# Fitting a nanobody to a DUF2969 domain

Let us begin with the surface that the nanobody covered: a set of strands and adjoining loops, where aliphatic and aromatic side chains lay among polar and charged ones. It belonged to our target, a DUF2969 domain-containing protein from Enterococcaceae.

The target sequence was: MKKNKDIEVRIEETKKTISGSTYDVTELYIGKKKIGEVLAYGPKEFQSFMDNEELGASKSLDLAIESIIRQWNLHE

The starting nanobody was: QLQLVESGGGLVQAGGSMRLSCAASRNVAYFLVGWHRQAPGKQRELVAKILGSNIDYADSVKGRFTISRDNTKNTVYLQMNSLKVEDTAVYYCAAHEFLRSEDYWGQGTQVTVSS

Backbone model:
Amino acid sequence: MKKNKDIEVRIEETKKTISGSTYDVTELYIGKKKIGEVLAYGPKEFQSFMDNEELGASKSLDLAIESIIRQWNLHE
Amino acid sequence: QLQLVESGGGLVQAGGSMRLSCAASRNVAYFLVGWHRQAPGKQRELVAKILGSNIDYADSVKGRFTISRDNTKNTVYLQMNSLKVEDTAVYYCAAHEFLRSEDYWGQGTQVTVSS
Repeated sequence: MKKNKDIEVRIEETKKTISGSTYDVTELYIGKKKIGEVLAYGPKEFQSFMDNEELGASKSLDLAIESIIRQWNLHE
Repeated sequence: QLQLVESGGGLVQAGGSMRLSCAASRNVAYFLVGWHRQAPGKQRELVAKILGSNIDYADSVKGRFTISRDNTKNTVYLQMNSLKVEDTAVYYCAAHEFLRSEDYWGQGTQVTVSS
């Protein structure tokens, strides 16, 4: 299995308001395709999502992003 | 598809306590789960919500109500203490799935607080 090293992953930060509270969401893209997203539950609680599945929780945003990229590389 | 079923409502005297349960048909550990209530003639209002370890309460219930979850039973609880007549309402469980941007609601359970 091989990842193309020249493909750039673009990160967009946005917010979702649910029940009067605003939550930080980090979206990951390759070109125009969203490959995953990270939801911040708190300062050290981040949940990664990819293609209708939950990948797991991480203690930092960087780790949560890495989990999505790692999973994408395993299936591309 | 997610089903939510509330239980535990009923009649209680002011100053009393009651625990509501919201049983989910599948795992909701990564959902934003909340309790809402609607009194007659009033708009539905958020009471408490839980997302991971993040918990938030409406000011009117802070210190009296406690939201918690048991992920082994796919169940979210609302412990209501020091109940007041103003707490009388239909209480709804709701869950938001961030991945699909979908909301799910239970049927509601009546809580009636008598003086």

Every structure and binding change here was predicted by a computational model, not observed in an experiment. Each mutant was built on the best design so far, the incumbent, and compared with it. Substitutions were always in the nanobody, whose numbering ran sequentially and followed no antibody scheme.

## Mutant 1: L32->W, K49->I and H96->L

These substitutions spanned all three binding loops. In CDR1, L32 lay against target I18 and Y23; in CDR2, K49 hydrogen-bonded to target S21; and in CDR3, H96 touched target I18. Predicted affinity was lower, and the model could not place the mutant reliably. Isoleucine's inability to make lysine's hydrogen bond may have contributed.

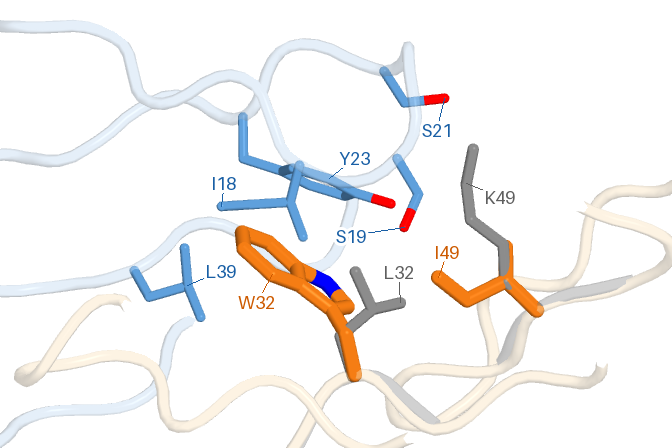
L32->W and K49->I on the earlier pose, with old side chains gray, new ones orange, and target I18, S19, S21, Y23 and L39 blue. Dashes in these pictures mark polar contacts in a single prediction; the text goes by what most predictions agree on, which may be fewer bonds.

## Mutant 2: L51->Q and S53->R

Within CDR2, L51 rested on target Y23, L39 and Y41, while S53 hydrogen-bonded to target E45. This was a poorer predicted binder, with an uncertain binding mode. Although arginine can pair with glutamate, it may have been too long for serine's place.

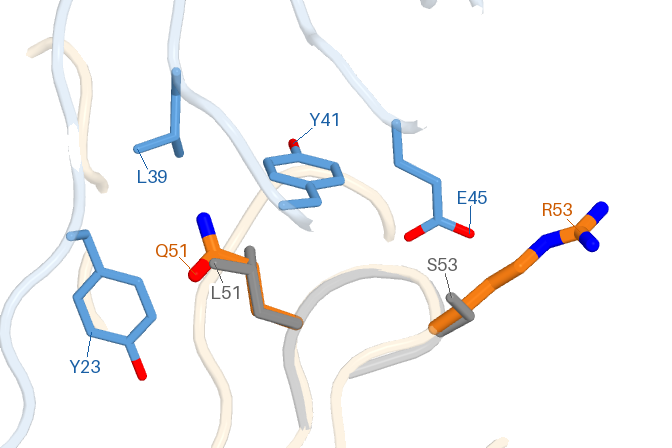
L51->Q and S53->R on the earlier pose, with target Y23, L39, Y41 and E45.

## Mutant 3: H96->Y

Here only H96, the CDR3 residue against target I18, changed. Predicted affinity was far higher, and the mutant became the incumbent, carrying Y96 forward. Tyrosine touched the same isoleucine, so its larger ring probably covered that hydrophobic side chain better than the more polar histidine had.

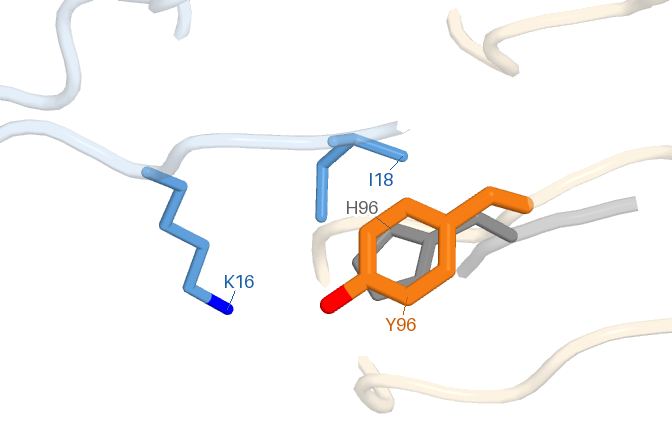
H96->Y beside target K16 and I18.

## Mutant 4: L51->T

In this incumbent, L51 of CDR2 contacted target Y23 and Y41. Threonine there made a far poorer predicted binder, for which no dependable complex emerged. In this background, a shorter side chain may have covered the two rings less well.

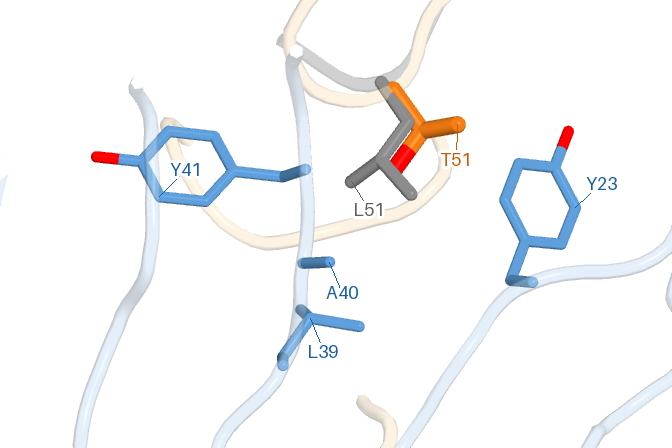
L51->T on the earlier pose, with target Y23, L39, A40 and Y41.

## Mutant 5: A29->S and Y96->W

A29 in CDR1 only grazed target Y41, and Y96 in CDR3 sat on target I18. Replacing both left predicted affinity far lower. The new residues kept those partners, but binder L32 and F98 lost target Y23, and F98 picked up target V25, E37 and F49. Tryptophan's bulk may have displaced its neighbors, though the serine could also have mattered.

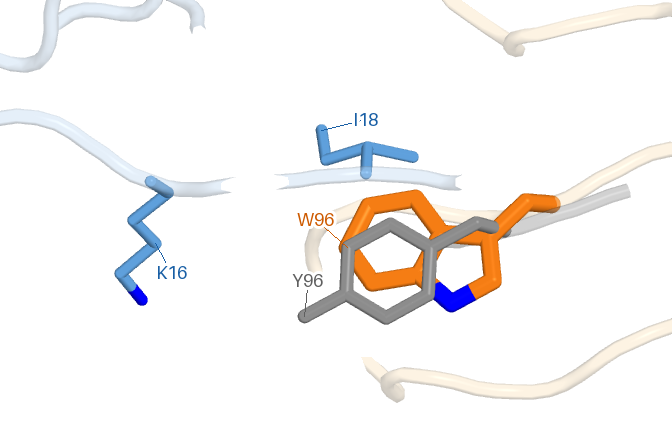
Y96->W beside target K16 and I18.

## Mutant 6: L32->F

What about a ring in place of L32, the CDR1 contact with target I18 and Y23? Predicted affinity was about the same, so the incumbent stayed. Phenylalanine kept both partners and reached target Y41, but the pose shifted: binder K49 lost its bond to the target S19 backbone, and binder L51 left target Y23. Gains and losses apparently balanced.

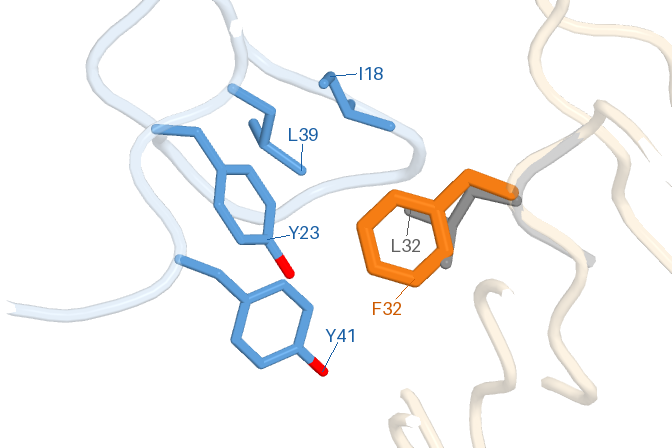
L32->F with target I18, Y23, L39 and Y41, the old binder laid onto the new pose.

## Mutant 7: F98->N and L99->V

In CDR3, F98 lay across target K16, I18, Y23 and L39, with a backbone hydrogen bond to that lysine, while L99 met target F49 and N52. The pair of substitutions gave a far poorer predicted binder, without a trustworthy placement. Trading a broad hydrophobic ring for a small amide was a plausible cause, though it was not tested alone.

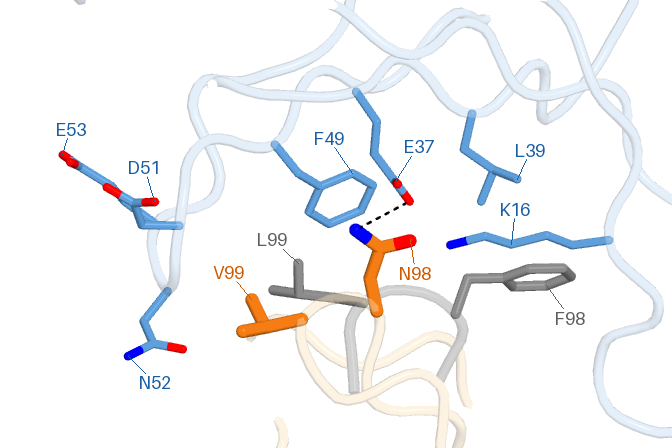
F98->N and L99->V with target K16, E37, L39, F49, D51, N52 and E53.

## Mutant 8: S53->V and N54->Y

Back in CDR2, S53 bonded to target E45 and, backbone to backbone, to target Y41. N54 brushed target Y41 and G42. Predicted affinity came out far lower, and the pose was unresolved. Losing serine's hydroxyl, adding bulk next door, or both may have disrupted the hydrogen bonds.

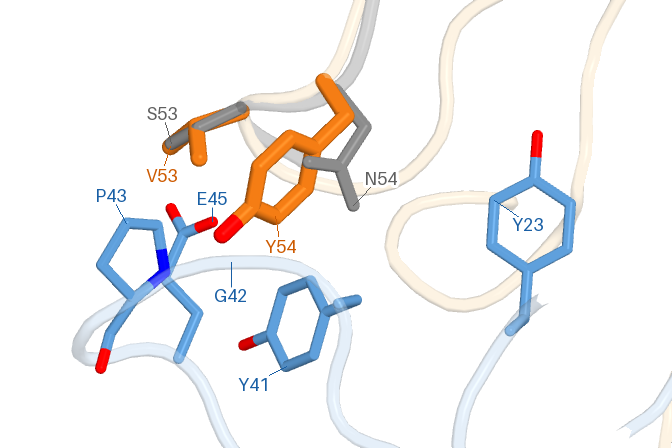
S53->V and N54->Y on the earlier pose, with target Y23, Y41, G42, P43 and E45.

## Mutant 9: K49->S and L51->D

In the same loop, K49 hydrogen-bonded to target S21 and the S19 backbone, and L51 leaned on target Y23 and Y41. The result was a far poorer predicted binder with no settled orientation. Serine was probably too short to replace lysine, and aspartate may have been costly to bury against aromatic rings.

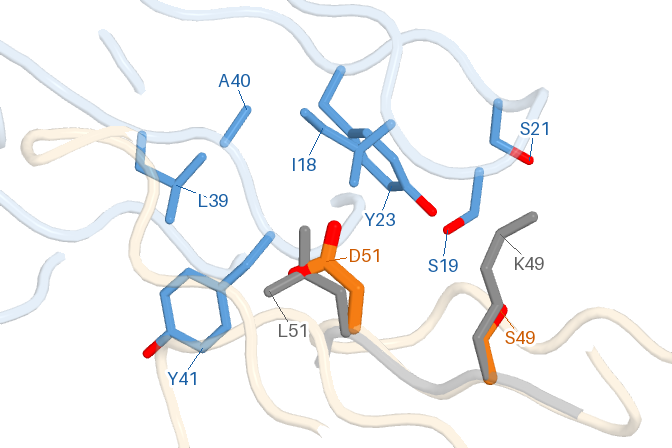
K49->S and L51->D on the earlier pose, with target residues including S19, S21, Y23 and Y41.

## Mutant 10: Y30->H and R100->G

Y30 in CDR1 spread over target Y41, Q47, F49 and E54, and R100 in CDR3 bonded to the target N52 backbone. With both replaced, predicted affinity was lower. Histidine retained only target F49 and E54, while glycine made a backbone bond to target K16. Binder K49 also lost its bond to target S19. The smaller ring or a looser CDR3 could have been responsible.

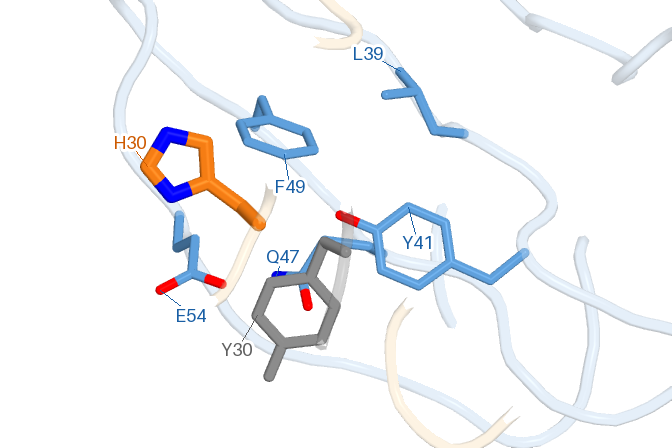
Y30->H with target L39, Y41, Q47, F49 and E54.

## Mutant 11: L32->T, K49->E and G52->P

L32 of CDR1 covered target I18 and Y23. In CDR2, K49 bonded to target S19 and S21, and G52 skimmed target Y41 and E45. This mutant had far lower predicted affinity and could not be positioned with confidence. Glutamate could not donate lysine's hydrogen bonds, threonine offered less hydrophobic surface, and proline may have strained the loop.

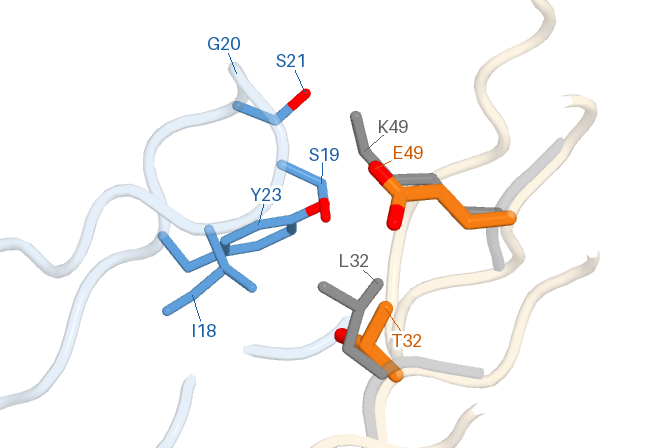
L32->T and K49->E on the earlier pose, with target I18, S19, G20, S21 and Y23.

## Mutant 12: N54->F

N54 in CDR2 made only glancing contact with target Y41 and G42. Phenylalanine produced a far poorer predicted binder. It touched target Y41, E45 and A57 and made a backbone bond to Y41, but the pose shifted and binder K49 lost its bonds to target S19 and S21. Accommodating the ring seemingly cost more elsewhere than it gained locally.

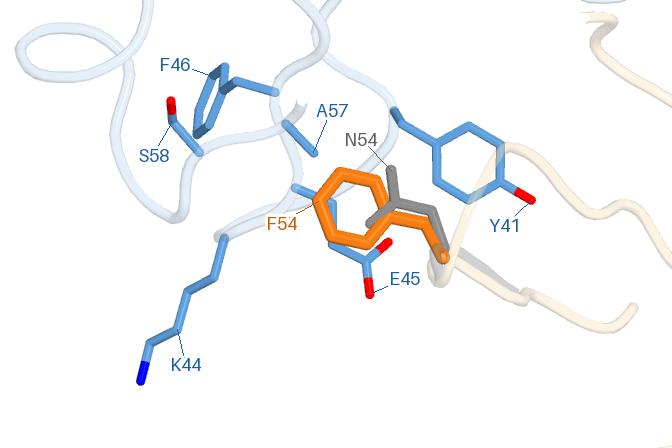
N54->F with target Y41, K44, E45, F46, A57 and S58, the old binder laid onto the new pose.

## Mutant 13: L51->F

Here a ring replaced L51 of CDR2, which sat against target Y23 and Y41. Predicted affinity was far lower. No reliable structure showed why, but the space beside those tyrosines may have been too tight for phenylalanine.

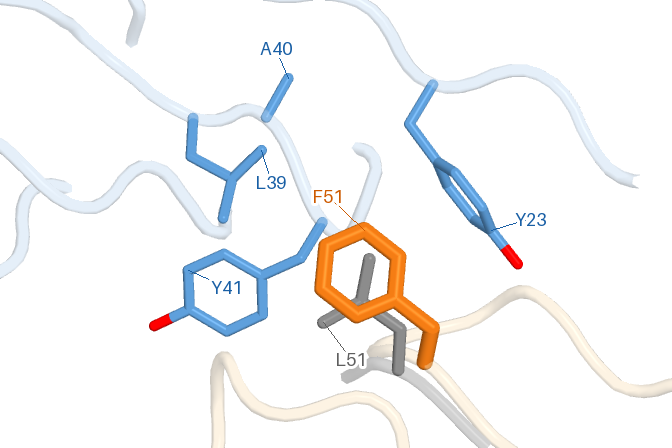
L51->F with target Y23, L39, A40 and Y41.

## Mutant 14: Y30->F, Y96->M and F98->L

Three aromatic residues changed together: Y30 of CDR1, on target Y41, Q47, F49 and E54; Y96 of CDR3, on target I18; and nearby F98, on target K16, I18, Y23 and L39. The mutant was a far poorer predicted binder, its placement uncertain. Losing two CDR3 rings may have hurt, but so might losing the hydroxyl at position 30.

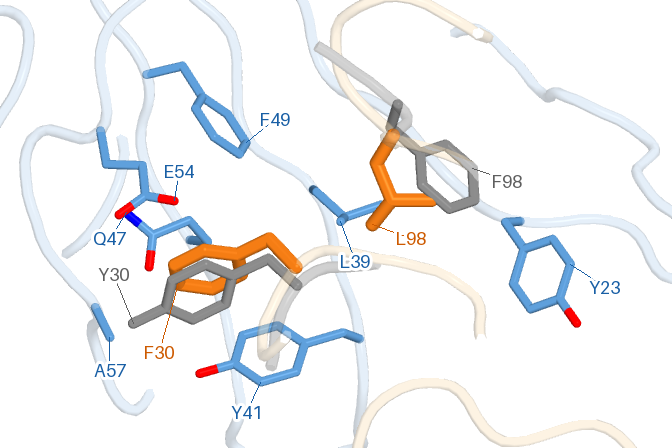
Y30->F and F98->L on the earlier pose, with target residues including Y23, L39, Y41, Q47, F49 and E54.

## Mutant 15: S53->Y and Y96->M

S53 tied CDR2 to target Y41 and E45 through hydrogen bonds, and Y96 held CDR3 against target I18. These substitutions sent predicted affinity far lower and left no convincing pose. Crowding at position 53 and poorer coverage of the isoleucine were both possible reasons.

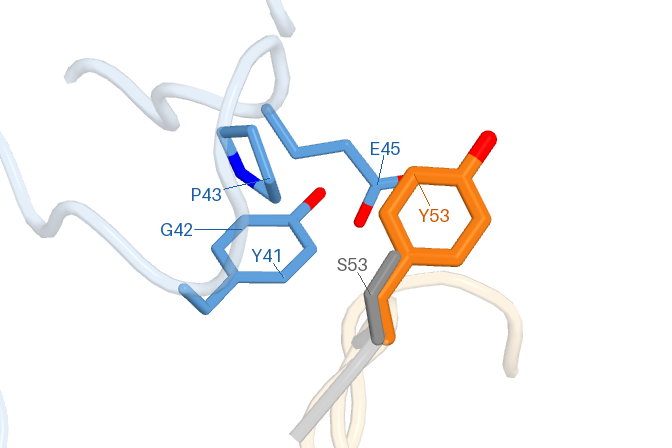
S53->Y with target Y41, G42, P43 and E45.

## Mutant 16: A29->V and L99->A

A29 in CDR1 just reached target Y41, while L99 in CDR3 rested on target F49 and N52. This was a better predicted binder, and both substitutions passed into the new incumbent. Valine grazed target Q47. Alanine kept leucine's partners and added target E53 and E54, while binder F98 gained target F49.

The smaller side chain may have let CDR3 settle closer, though neither substitution was isolated. There were possible costs too: binder L32 lost target Y23, and binder E97 now lay near the like charge of target E54.

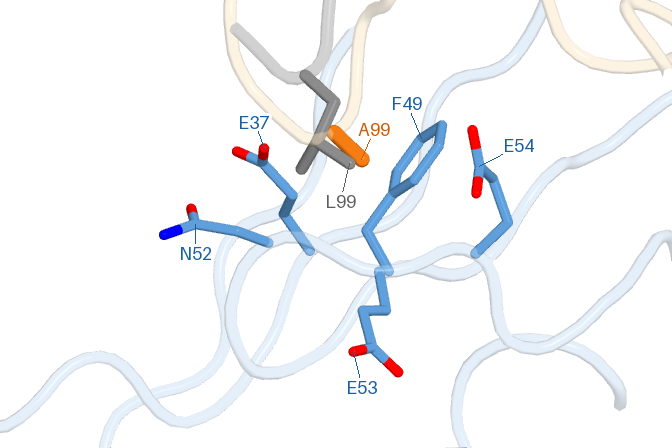
L99->A with target E37, F49, N52, E53 and E54.

## Mutant 17: F31->M and L51->T

F31 in CDR1 lightly touched target E54, and L51 in CDR2 still met target Y23 and Y41. Predicted affinity was far lower than the incumbent's. Methionine made no lasting contact, while threonine kept both tyrosines and hydrogen-bonded to target Y23. Elsewhere, contacts with target K16, N52 and G56 were lost, but these changes did not clearly explain so large a drop.

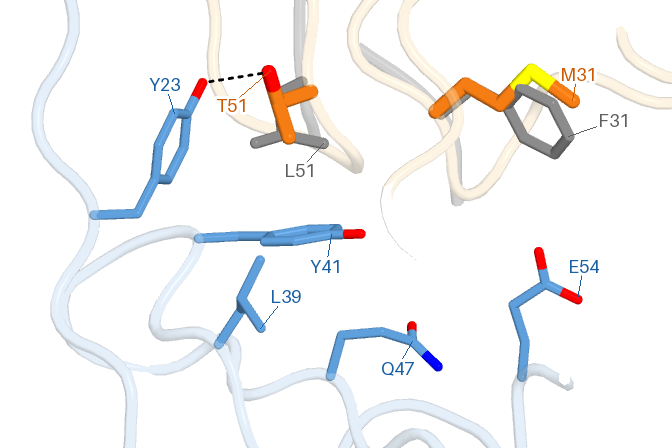
F31->M and L51->T with target Y23, L39, Y41, Q47 and E54.

## Mutant 18: F31->M, L51->T and E97->D

The same two substitutions, beside target E54 and the two tyrosines, came with a shortening of E97, the CDR3 glutamate near target E54. Predicted affinity was higher than the incumbent's, and all three were carried forward. T51 again bonded to target Y23, and neither M31 nor D97 held a steady target contact. Binder Y30 gained target F49 and a backbone bond to target Y41, and binder L32 gained target S19.

Only E97->D separated this mutant from the previous one, so it made the difference in this background. The shorter aspartate probably eased repulsion from target E54.

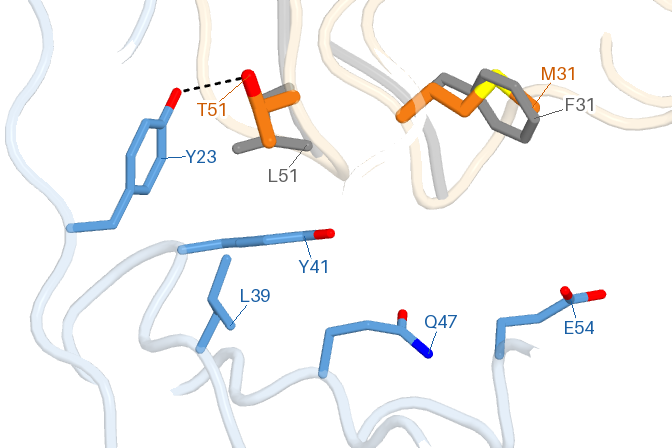
F31->M and L51->T in the triple mutant, with target Y23, L39, Y41, Q47 and E54.

## Mutant 19: R100->E

This substitution reversed the charge of R100, a CDR3 residue in marginal contact with target N52 and E53. It yielded a far poorer predicted binder. The nanobody took a different pose, in which glutamate had no stable partner. Repulsion from target E53 and E54 was a likely reason.

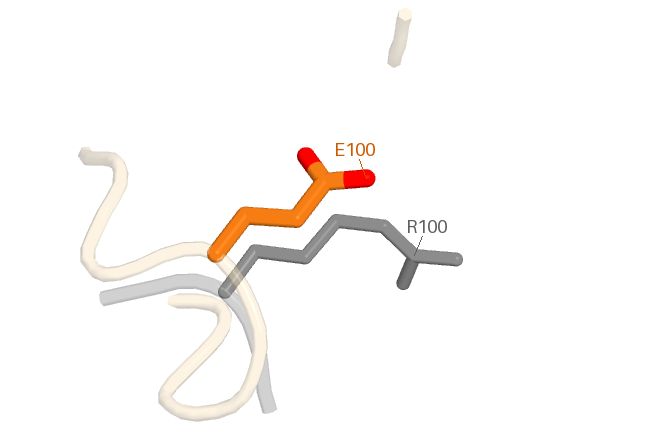
R100->E with the old binder laid onto the new pose and no target residue close enough to draw.

## The design with A29->V, F31->M, L51->T, H96->Y, E97->D and L99->A

The best design overall was mutant 18, with a confidently modelled interface and far higher predicted affinity than the start.

Its sequence was: QLQLVESGGGLVQAGGSMRLSCAASRNVVYMLVGWHRQAPGKQRELVAKITGSNIDYADSVKGRFTISRDNTKNTVYLQMNSLKVEDTAVYYCAAYDFARSEDYWGQGTQVTVSS

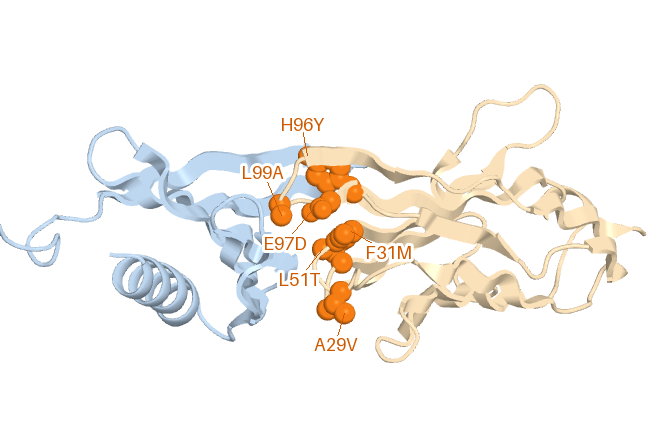
The whole final complex, with the target pale blue, the binder pale orange and side chains that differ from the start as orange spheres.

So what did this target want? The predictions favored aromatic and hydrophobic cover for its strands: binder Y96 on target I18, binder F98 across target I18, Y23, L39, Y41 and F49, and binder Y30 over target Q47, F49 and E54. Tyrosine at 96 had the clearest support, since it was tested alone. At position 32, leucine and phenylalanine served about equally.

Around that core, they favored hydrogen bonds from binder K49 to target S19 and S21, and from the small, polar binder residues S53 and N54 to the target's Y41 and E45. Position 51 suited leucine, with threonine succeeding only alongside M31 and D97. Near the target's acidic E53 and E54, the preferred binder had a short aspartate at 97, arginine at 100 and alanine at 99, the last introduced together with V29.

The predictions argued against phenylalanine at 51 or 54, against glutamate at 100, and against combinations that stripped away the CDR3 rings or the CDR2 hydrogen bonds. They also favored judging substitutions in context, because shortening one acidic side chain reversed the outcome for two others.